# A nanobody against chloramphenicol acetyltransferase

The nanobody covered a surface of chloramphenicol acetyltransferase from Bacteroidota made of several strands and their neighbouring loops, where hydrophobic and polar side chains lay close together. All structures and binding effects described here were inferred by computation, not observed.

Target sequence: MIIPSKKELKKIDLNNYNRKEHYEFFKDFHEPFFGVAVEIDCTEAYQYCRLNHLSFYQFYTYQILKAVNEVKELRYRIIDHEIYDVGKLHVSATVLRTDKTFGFSRILYEDDFGSFSRGMKEEIEKVKNTEGLNLYADQYDVIHFSATPWLRFSSLSHSRHFKTGDSIPKVAVGKTLEENGRITFPVSIHVNHALVDGYHLSLVFEKLEQLLNTPAH

Starting nanobody: EVQLVESGGGLVQPGGSLRLSCAASGFTLSEYVMAWFRQAPGKEREFVAESRDPDKANYGASVVGRFTMSRDDSKNTVYLQMNSLRAEDTAVYYCAALDLIWLPQALFYWGQGTLVTVSS

A model of the two together, with the target as the first chain:
């Protein structure tokens, strides 16, 4: 599985970057990440997956990844003090094994859900049959993804070391709730404020809700 | 401020041994998973070894049984003992630190690497 090196990524020219001043202001914060959690209506997607015998977990992972890929600021990364556009985003999710250890995964985004789902199943099975963390070299072209199906959160915070240089978006998904004929779940996204504003996150959440409410097309 | 500095690389004959060191500063080893990767010319970085605790390590299939990773938390240093070296072990060897957080996610800090050449 090929992971692009820094030399293959598109460097952003700071002289023509419309958020240069915002980047310079936030990049050296002790904690430059901020996050939001939003309740998302997934009624149509949930029912679509049930009727078509599809994994809801794999389906919403796909739709989240698709929504994130549509907002260019979510594809930006800080690497060695420069800003890069990493292009198409994939998923790095933790995979729980029977012995309760975790391994990391690299799940490729595909143009259609069928191909994505097959690749995701294969990678999960691979990780379950390995020992240790299943480490990939630095993956800049991913979002970090965690599902917490046992926890219905209204707010989430991540523990992290200060000044890590990290700029990879962190996505978490919580437990579904069915109420009054509607099914909702919380989706949290944490991002580096040097690269992303709340407006950009609002675009991601709007697209995600659109995708989940029109699951057939 | 996290820094990793590898040393101990060099030229060695097939069947020989080398010990690599990685001195860490700006963090405490006990808070991180430490790893070794290597990169041969024209190849992607290949996983070599990882260690979360001083008494346990996991290895890549190509090196298991020949390489041993260890760590000395009092010296903030990790080591890679490489035995029974082969020509295909020729690569730049990188020390890496992995920062695990609440929802485990991988972010590496990398050293600059040390060259190991296995040649007769």
């Amino acid at each position: 599985m090929i992971i692009p090196s820094k030399k293959e990524l598109k460097k952003i020219d700071l002289n023509n970057y419309n958020r240069k001043e915002h980047y310079e202001f936030f990049k050296d914060f002790h904690e430059p990440f901020f996050g939001v959690a939003v309740e998302i209506d997934c009624t149509e997607a949930y029912q679509y997956c049930r009727l078509n015998h599809l994994s809801f977990y794999q389906f919403y992972t796909y739709q989240i990844l698709k929504a994130v890929n549509e907002v260019k600021e979510l594809r930006y990364r800080i690497i060695d003090h420069e800003i890069y556009d990493v292009g198409k985003l994939h998923v790095s999710a933790t995979v729980l094994r029977t012995d309760k250890t975790f391994g990391f995964s690299r799940i490729l985004y595909e143009d259609d859900f069928g191909s994505f789902s097959r690749g995701m199943k294969e990678e999960i099975e691979k990780v379950k049959n390995t020992e240790g963390l299943n480490l990939y070299a630095d993956q800049y072209d991913v979002i970090h993804f965690s599902a917490t199906p046992w926890l219905r959160f209204s707010s989430l915070s991540h523990s992290r070391h200060f000044k890590t240089g990290d700029s990879i978006p962190k996505v978490a998904v919580g437990k579904t709730l069915e109420e009054n004929g509607r099914i909702t779940f919380p989706v949290s996204i944490h991002v580096n404020h040097a690269l992303v504003d709340g407006y950009h996150l609002s675009l991601v959440f709007e697209k995600l809700e659109q995708l989940l409410n029109t699951p057939a097309h | 401020e996290v820094q990793l500095v590898e040393s101990g690389g060099g030229l060695v004959q097939p069947g020989g041994s080398l010990r690599l060191s990685c001195a860490a500063s700006g963090f405490t080893l006990s808070e991180y998973v430490m790893a070794w990767f290597r990169q041969a010319p024209g190849k992607e970085r290949e996983f070599v070894a990882e260690s979360r605790d001083p008494d346990k390590a996991n290895y890549g299939a190509s090196v298991v049984g020949r390489f041993t990773m260890s760590r000395d938390d009092s010296k903030n240093t990790v080591y890679l003992q490489m035995n029974s070296l082969r020509a295909e072990d020729t690569a730049v060897y990188y020390c890496a630190a992995l920062d695990l957080i609440w929802l485990p996610q991988a972010l590496f800090y990398w050293g600059q690497g040390t060259l190991v050449t296995v040649s007769s």

Numbering runs sequentially along each chain, without an antibody scheme. Substitutions always refer to the binder. Each variant was compared with the reference, the best design up to that point.

## CDR2 and CDR3 against the loops and strands

E50M with W102V gave a far poorer predicted binder, with no reliable pose. In CDR2, E50 had lain against target G132, L133 and L135 and hydrogen-bonded to the L133 backbone, whereas W102 in CDR3 had only grazed the target. Losing that bond was a plausible cause.

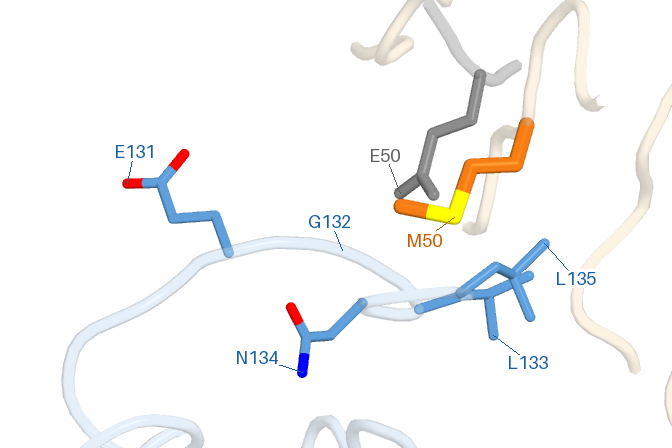
E50M near target G132, L133 and L135, with the old side chain gray, the new one orange and target residues blue. Only one of the repeated predictions is pictured each time, with dashes for its possible hydrogen bonds; some don't hold up in repeat predictions, and the text doesn't count them.

L100F with F108H left the prediction about level. Binder residue 100 moved from target F104 to F102, and residue 108 left target L135 and Y136 for the more polar T164 and D166. The new contacts may have offset those lost.

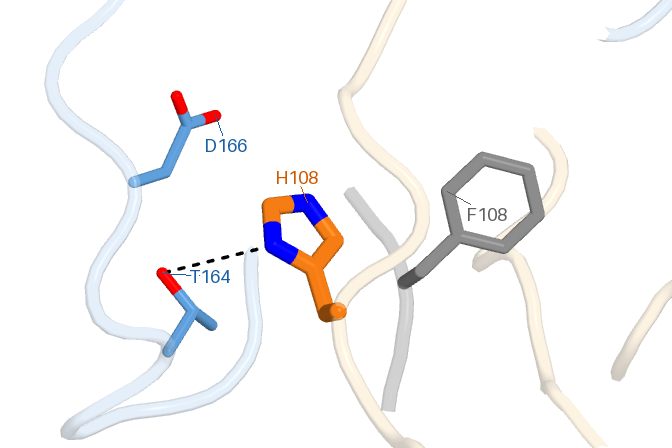
F108H near target T164 and D166, with the old binder laid onto the new pose.

N58H with Q105G came out ahead in the prediction and became the reference. In CDR2, histidine rested against target E131 and G132, which asparagine had only brushed. Glycine gave up glutamine's packing on target H144 and K170, perhaps making room for binder P104, which reached H144 and F145.

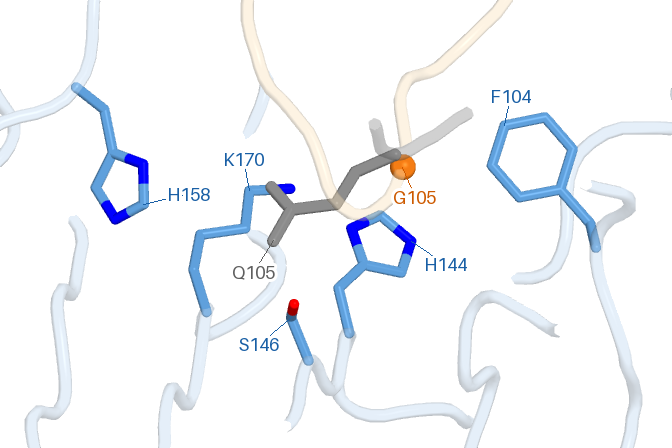
Q105G near target F104, H144 and K170.

With L98V and L100K, the variant was expected to be a weaker binder, and its pose was uncertain. These CDR3 leucines had touched target L135 and F104, respectively. Placing a charge beside a phenylalanine may have been costly.

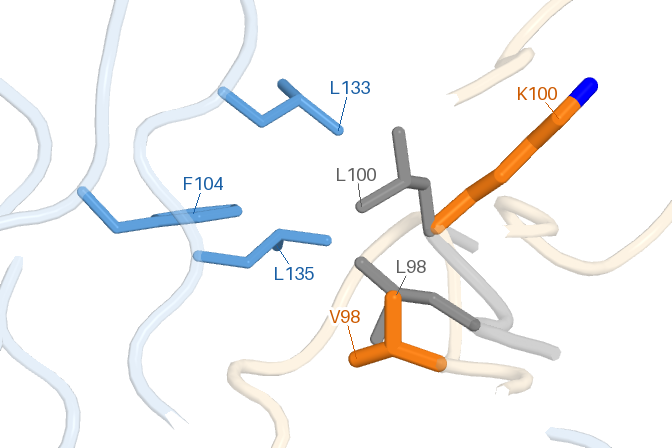
L98V and L100K near target F104, L133 and L135.

## CDR3 and its surroundings

W102E with A106P was a better predicted binder and was carried forward. Tryptophan had by then settled on target H158 and K170, while glutamate only skimmed S159. Proline gained packing on target F104 and may have stiffened CDR3, but the two effects could not be separated.

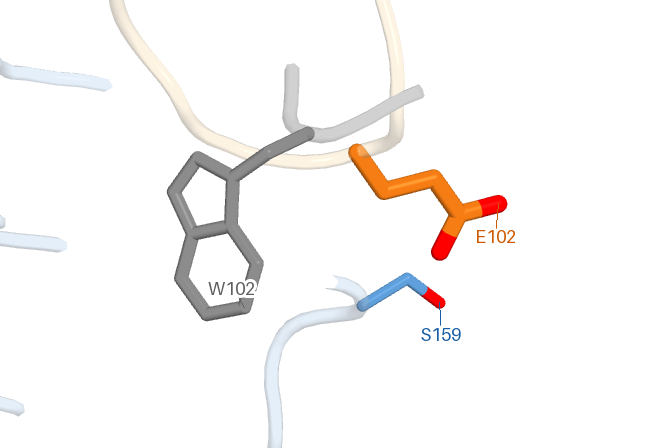
W102E near target S159, with the old binder laid onto the new pose.

I101T came out ahead in the prediction and was kept. Isoleucine had touched target S159, whereas threonine made no lasting contact. The contacts did not explain the gain, though a small polar residue may suit an exposed position.

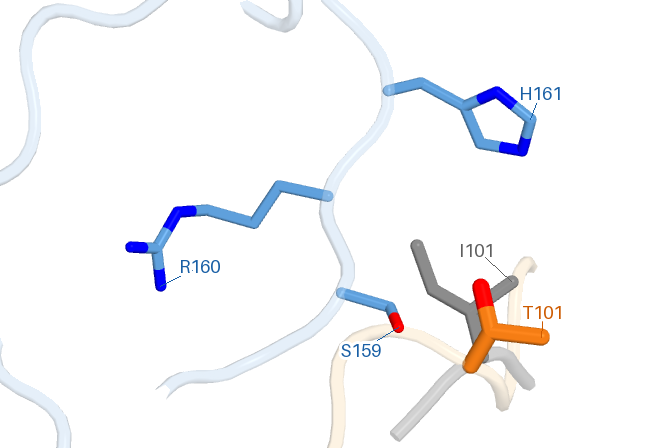
I101T near target S159, R160 and H161.

E102L with L107H gave a poorer predicted binder. Leucine stayed against target R160 but lost glutamate's hydrogen bond to the H161 backbone, and it could not complement the arginine's charge. Histidine preserved the contacts with target T164 and D166, so position 102 seemed the likelier cause.

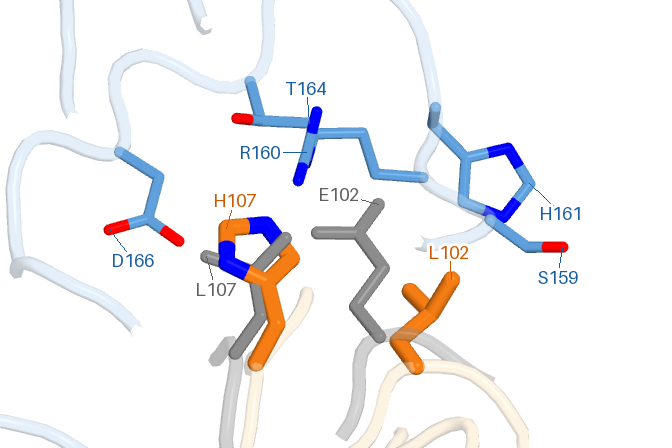
E102L and L107H near target R160, H161, T164 and D166.

E50K with L98M fell far behind in the prediction and could not be placed with confidence. Lysine reversed the charge of the residue bonded to the target L133 backbone, while methionine replaced a leucine lying on target L135. A backbone NH can donate a hydrogen bond to glutamate but not to lysine.

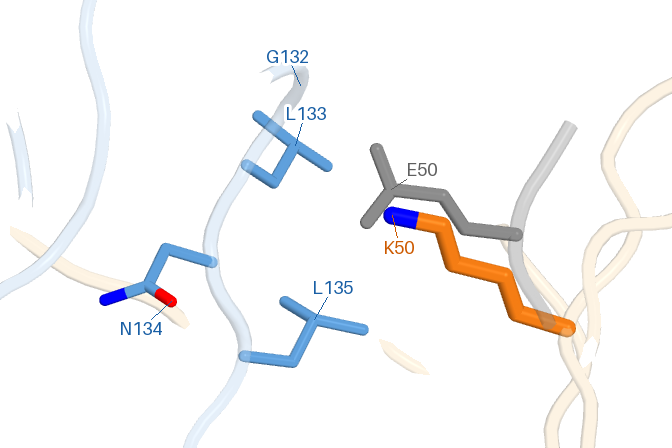
E50K near target G132, L133 and L135.

L107I made little difference to predicted binding. Isoleucine kept target T164 but left D166, and binder F108 slipped off target L135. Either aliphatic shape seemed acceptable here.

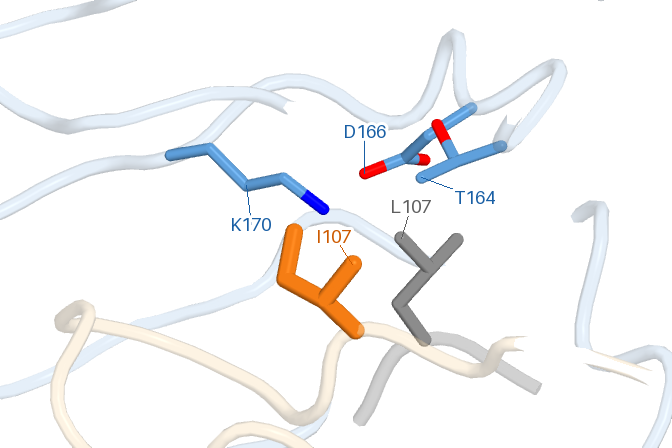
L107I near target T164, D166 and K170.

L98M, D99S, P104N and F108L together finished about even in the prediction. The pose shifted, serine lost aspartate's hydrogen bond to target H161, and asparagine gave up most of proline's packing on the target strands. In possible compensation, methionine reached target F104, and the backbones of binder L108 and P106 bonded to target Q139 and H144, respectively.

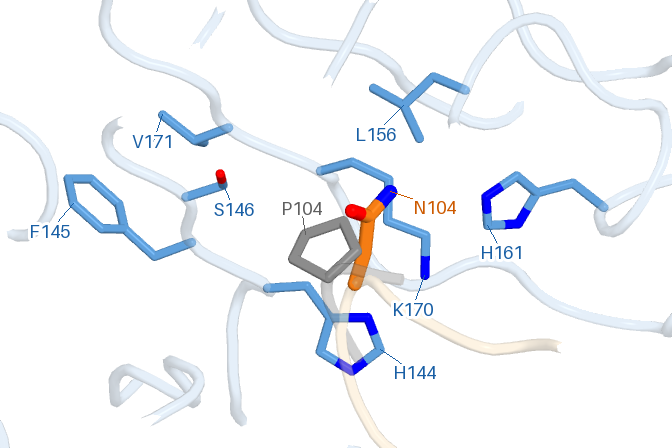
P104N near target H144, F145, S146 and K170.

## CDR1, CDR2 and CDR3 along the target loops

Y32P, D99N, E102L and Y109R produced a poorer predicted binder. Binder Y32 in CDR1, D99 and E102 had all hydrogen-bonded to target H161, and those bonds vanished as the pose moved. New packing on target F162 and arginine's bond to the K163 backbone apparently did not compensate.

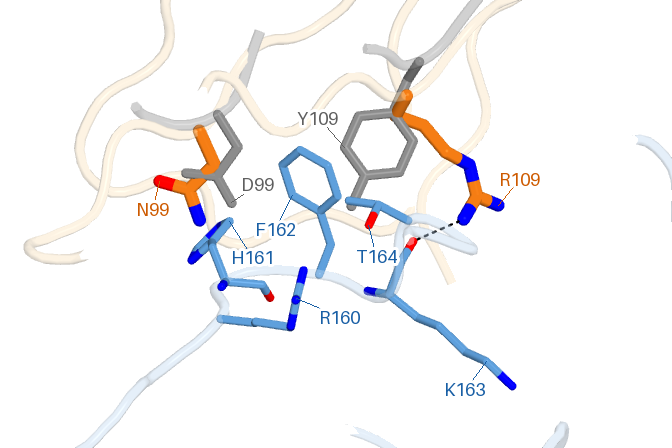
Y109R and D99N near target H161, F162 and K163.

The variant with E50I, H58N, T101H and E102Q was expected to be a far weaker binder and had no dependable pose. It altered both CDR2 residues on the target loop around G132 and removed the negative charge beside target R160. Like the earlier replacements of E50, it pointed toward that glutamate without isolating it.

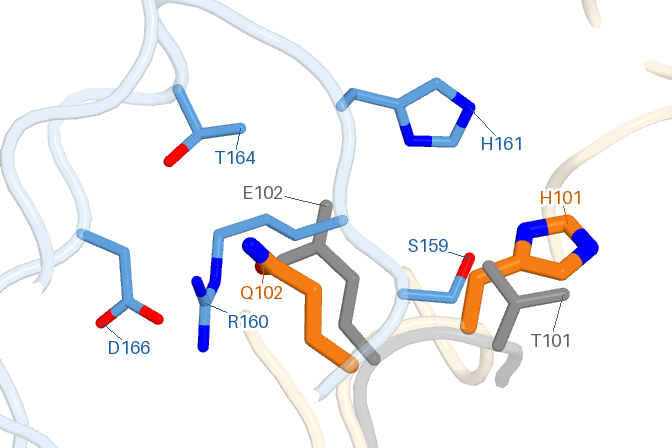
E102Q and T101H near target S159, R160 and H161.

D99G with P104T left predicted binding essentially unchanged. Glycine lost the bond to target H161, while threonine, in a shifted pose, touched target H158 and bonded through its backbone to K170. Unlike proline, threonine has a backbone NH, which may have helped offset the lost packing.

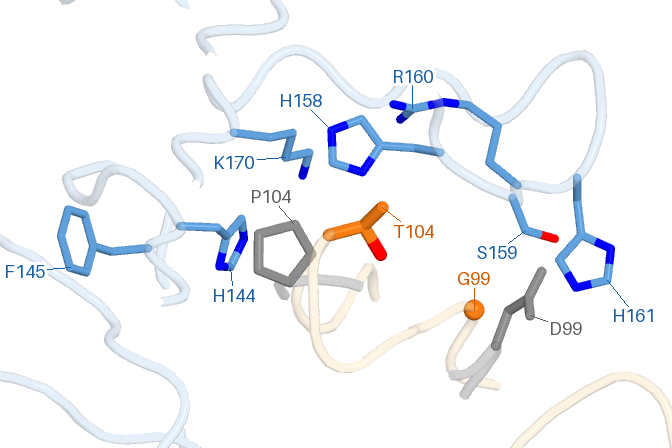
P104T and D99G near target H158, H161 and K170.

## CDR3 across the strands and adjoining loops

L103F, P106S, L107V and F108V came out far behind in the prediction. As the pose changed, binder residue 103 left target F102 and F104 for the patch around F145 and S146, apparently displacing binder P104. Serine bonded to target H144, but the valines gave up the earlier contacts with target D166 and L135. Extensive packing by one bulky residue did not rescue the whole.

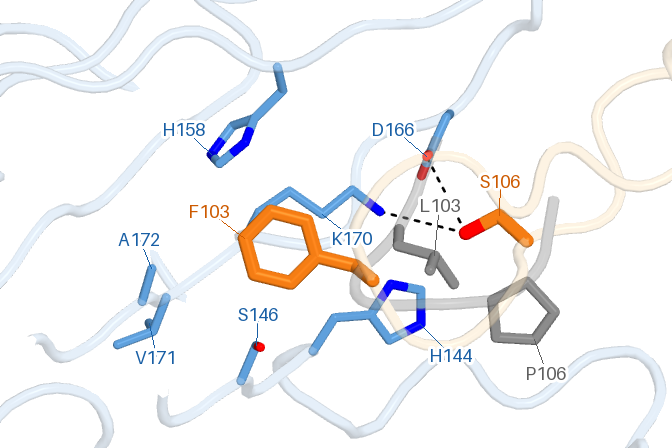
L103F and P106S near target H144, S146 and K170.

L29I, L98V, L107I and Y109F gave a better predicted binder, which became the reference. F109 packed against target F162, as did binder F27 and Y32, forming an aromatic cluster that may explain the gain. I29 made no steady contact, V98 retained target L135, and I107 retained target T164. The tolerance of valine here suggested that L100K had caused the earlier loss.

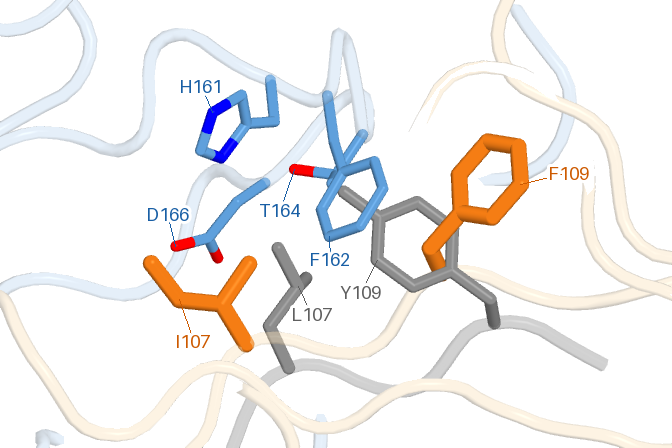
L107I and Y109F near target F162, T164 and D166.

Y32E with P104K was neither ahead nor behind in the prediction. Glutamate kept the bond to target H161 but left F162. Lysine bonded to the target S159 backbone, a benefit perhaps cancelled by the like charge of nearby target R160.

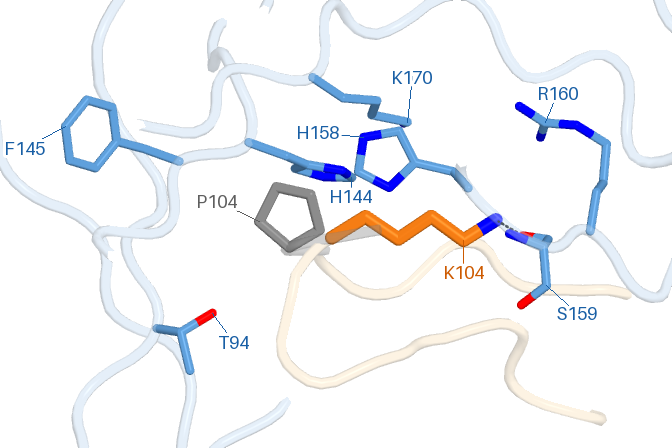
P104K near target S159, R160 and K170.

L103R, P106G, F108P and F109L made a far poorer predicted binder. Arginine lost leucine's contact with target F153, glycine lost proline's packing on target F104 and L135, and P108 also left L135. Only L109 held its predecessor's partner, target F162. Stripping so much hydrophobic packing probably accounted for the drop.

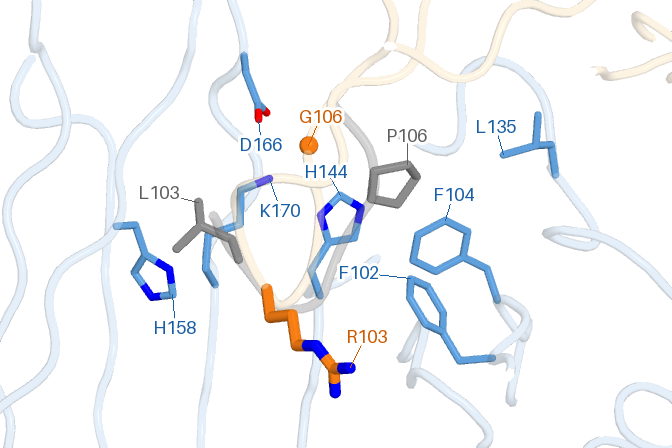
L103R and P106G near target F104, L135 and H144.

H58N, T101I, E102W and G105Q, all returns to starting residues, came out behind in the prediction. Asparagine still touched target E131 and G132, isoleucine reached H158, and tryptophan found L151 and L156. Glutamine occupied target H144 and S146 while binder P104 lost its hold there, again suggesting competition for space.

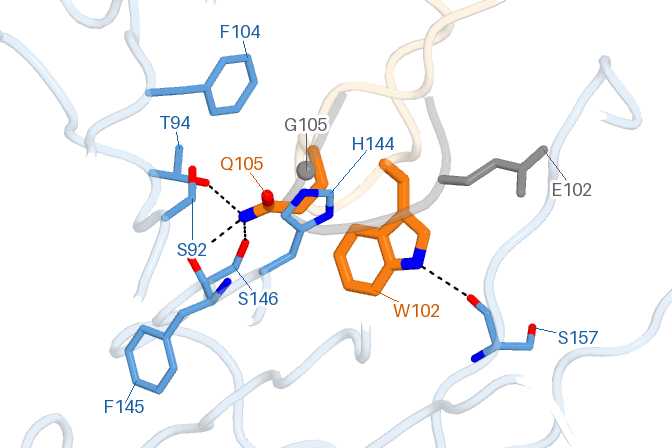
E102W and G105Q near target H144, S146 and S157.

## The whole interface

The best design carried L29I, N58H, L98V, I101T, W102E, Q105G, A106P, L107I and Y109F. It was expected to be a far stronger binder than the start, and its interface was modelled with confidence.

Final nanobody: EVQLVESGGGLVQPGGSLRLSCAASGFTISEYVMAWFRQAPGKEREFVAESRDPDKAHYGASVVGRFTMSRDDSKNTVYLQMNSLRAEDTAVYYCAAVDLTELPGPIFFWGQGTLVTVSS

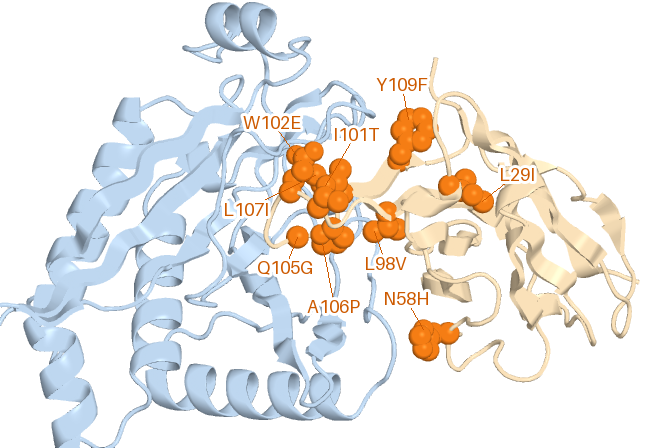
The final complex, with the target pale blue, the binder pale orange and side chains that differ from the start as orange spheres.

The predictions favored glutamate at binder position 50, bonded to the target L133 backbone, with hydrophobic F37, F47, V98 and F108 around target L135. They also favored nonpolar L100 and P106 against target F104, L103 against target F153, and aromatic residues at 27, 32 and 109 around target F162.

Elsewhere in CDR3, the preferred combination was a small polar residue at 101, glutamate at 102 beside the target loop around S159, and glycine at 105. Positions 99 and 104 tolerated several replacements, and 107 accepted leucine or isoleucine.

The changes to avoid were replacing E50, putting lysine at 100 or leucine at 102, and altering 103, 106 and 108 together. Each was tested only alongside other substitutions, so these cautions remain inferences from the predictions.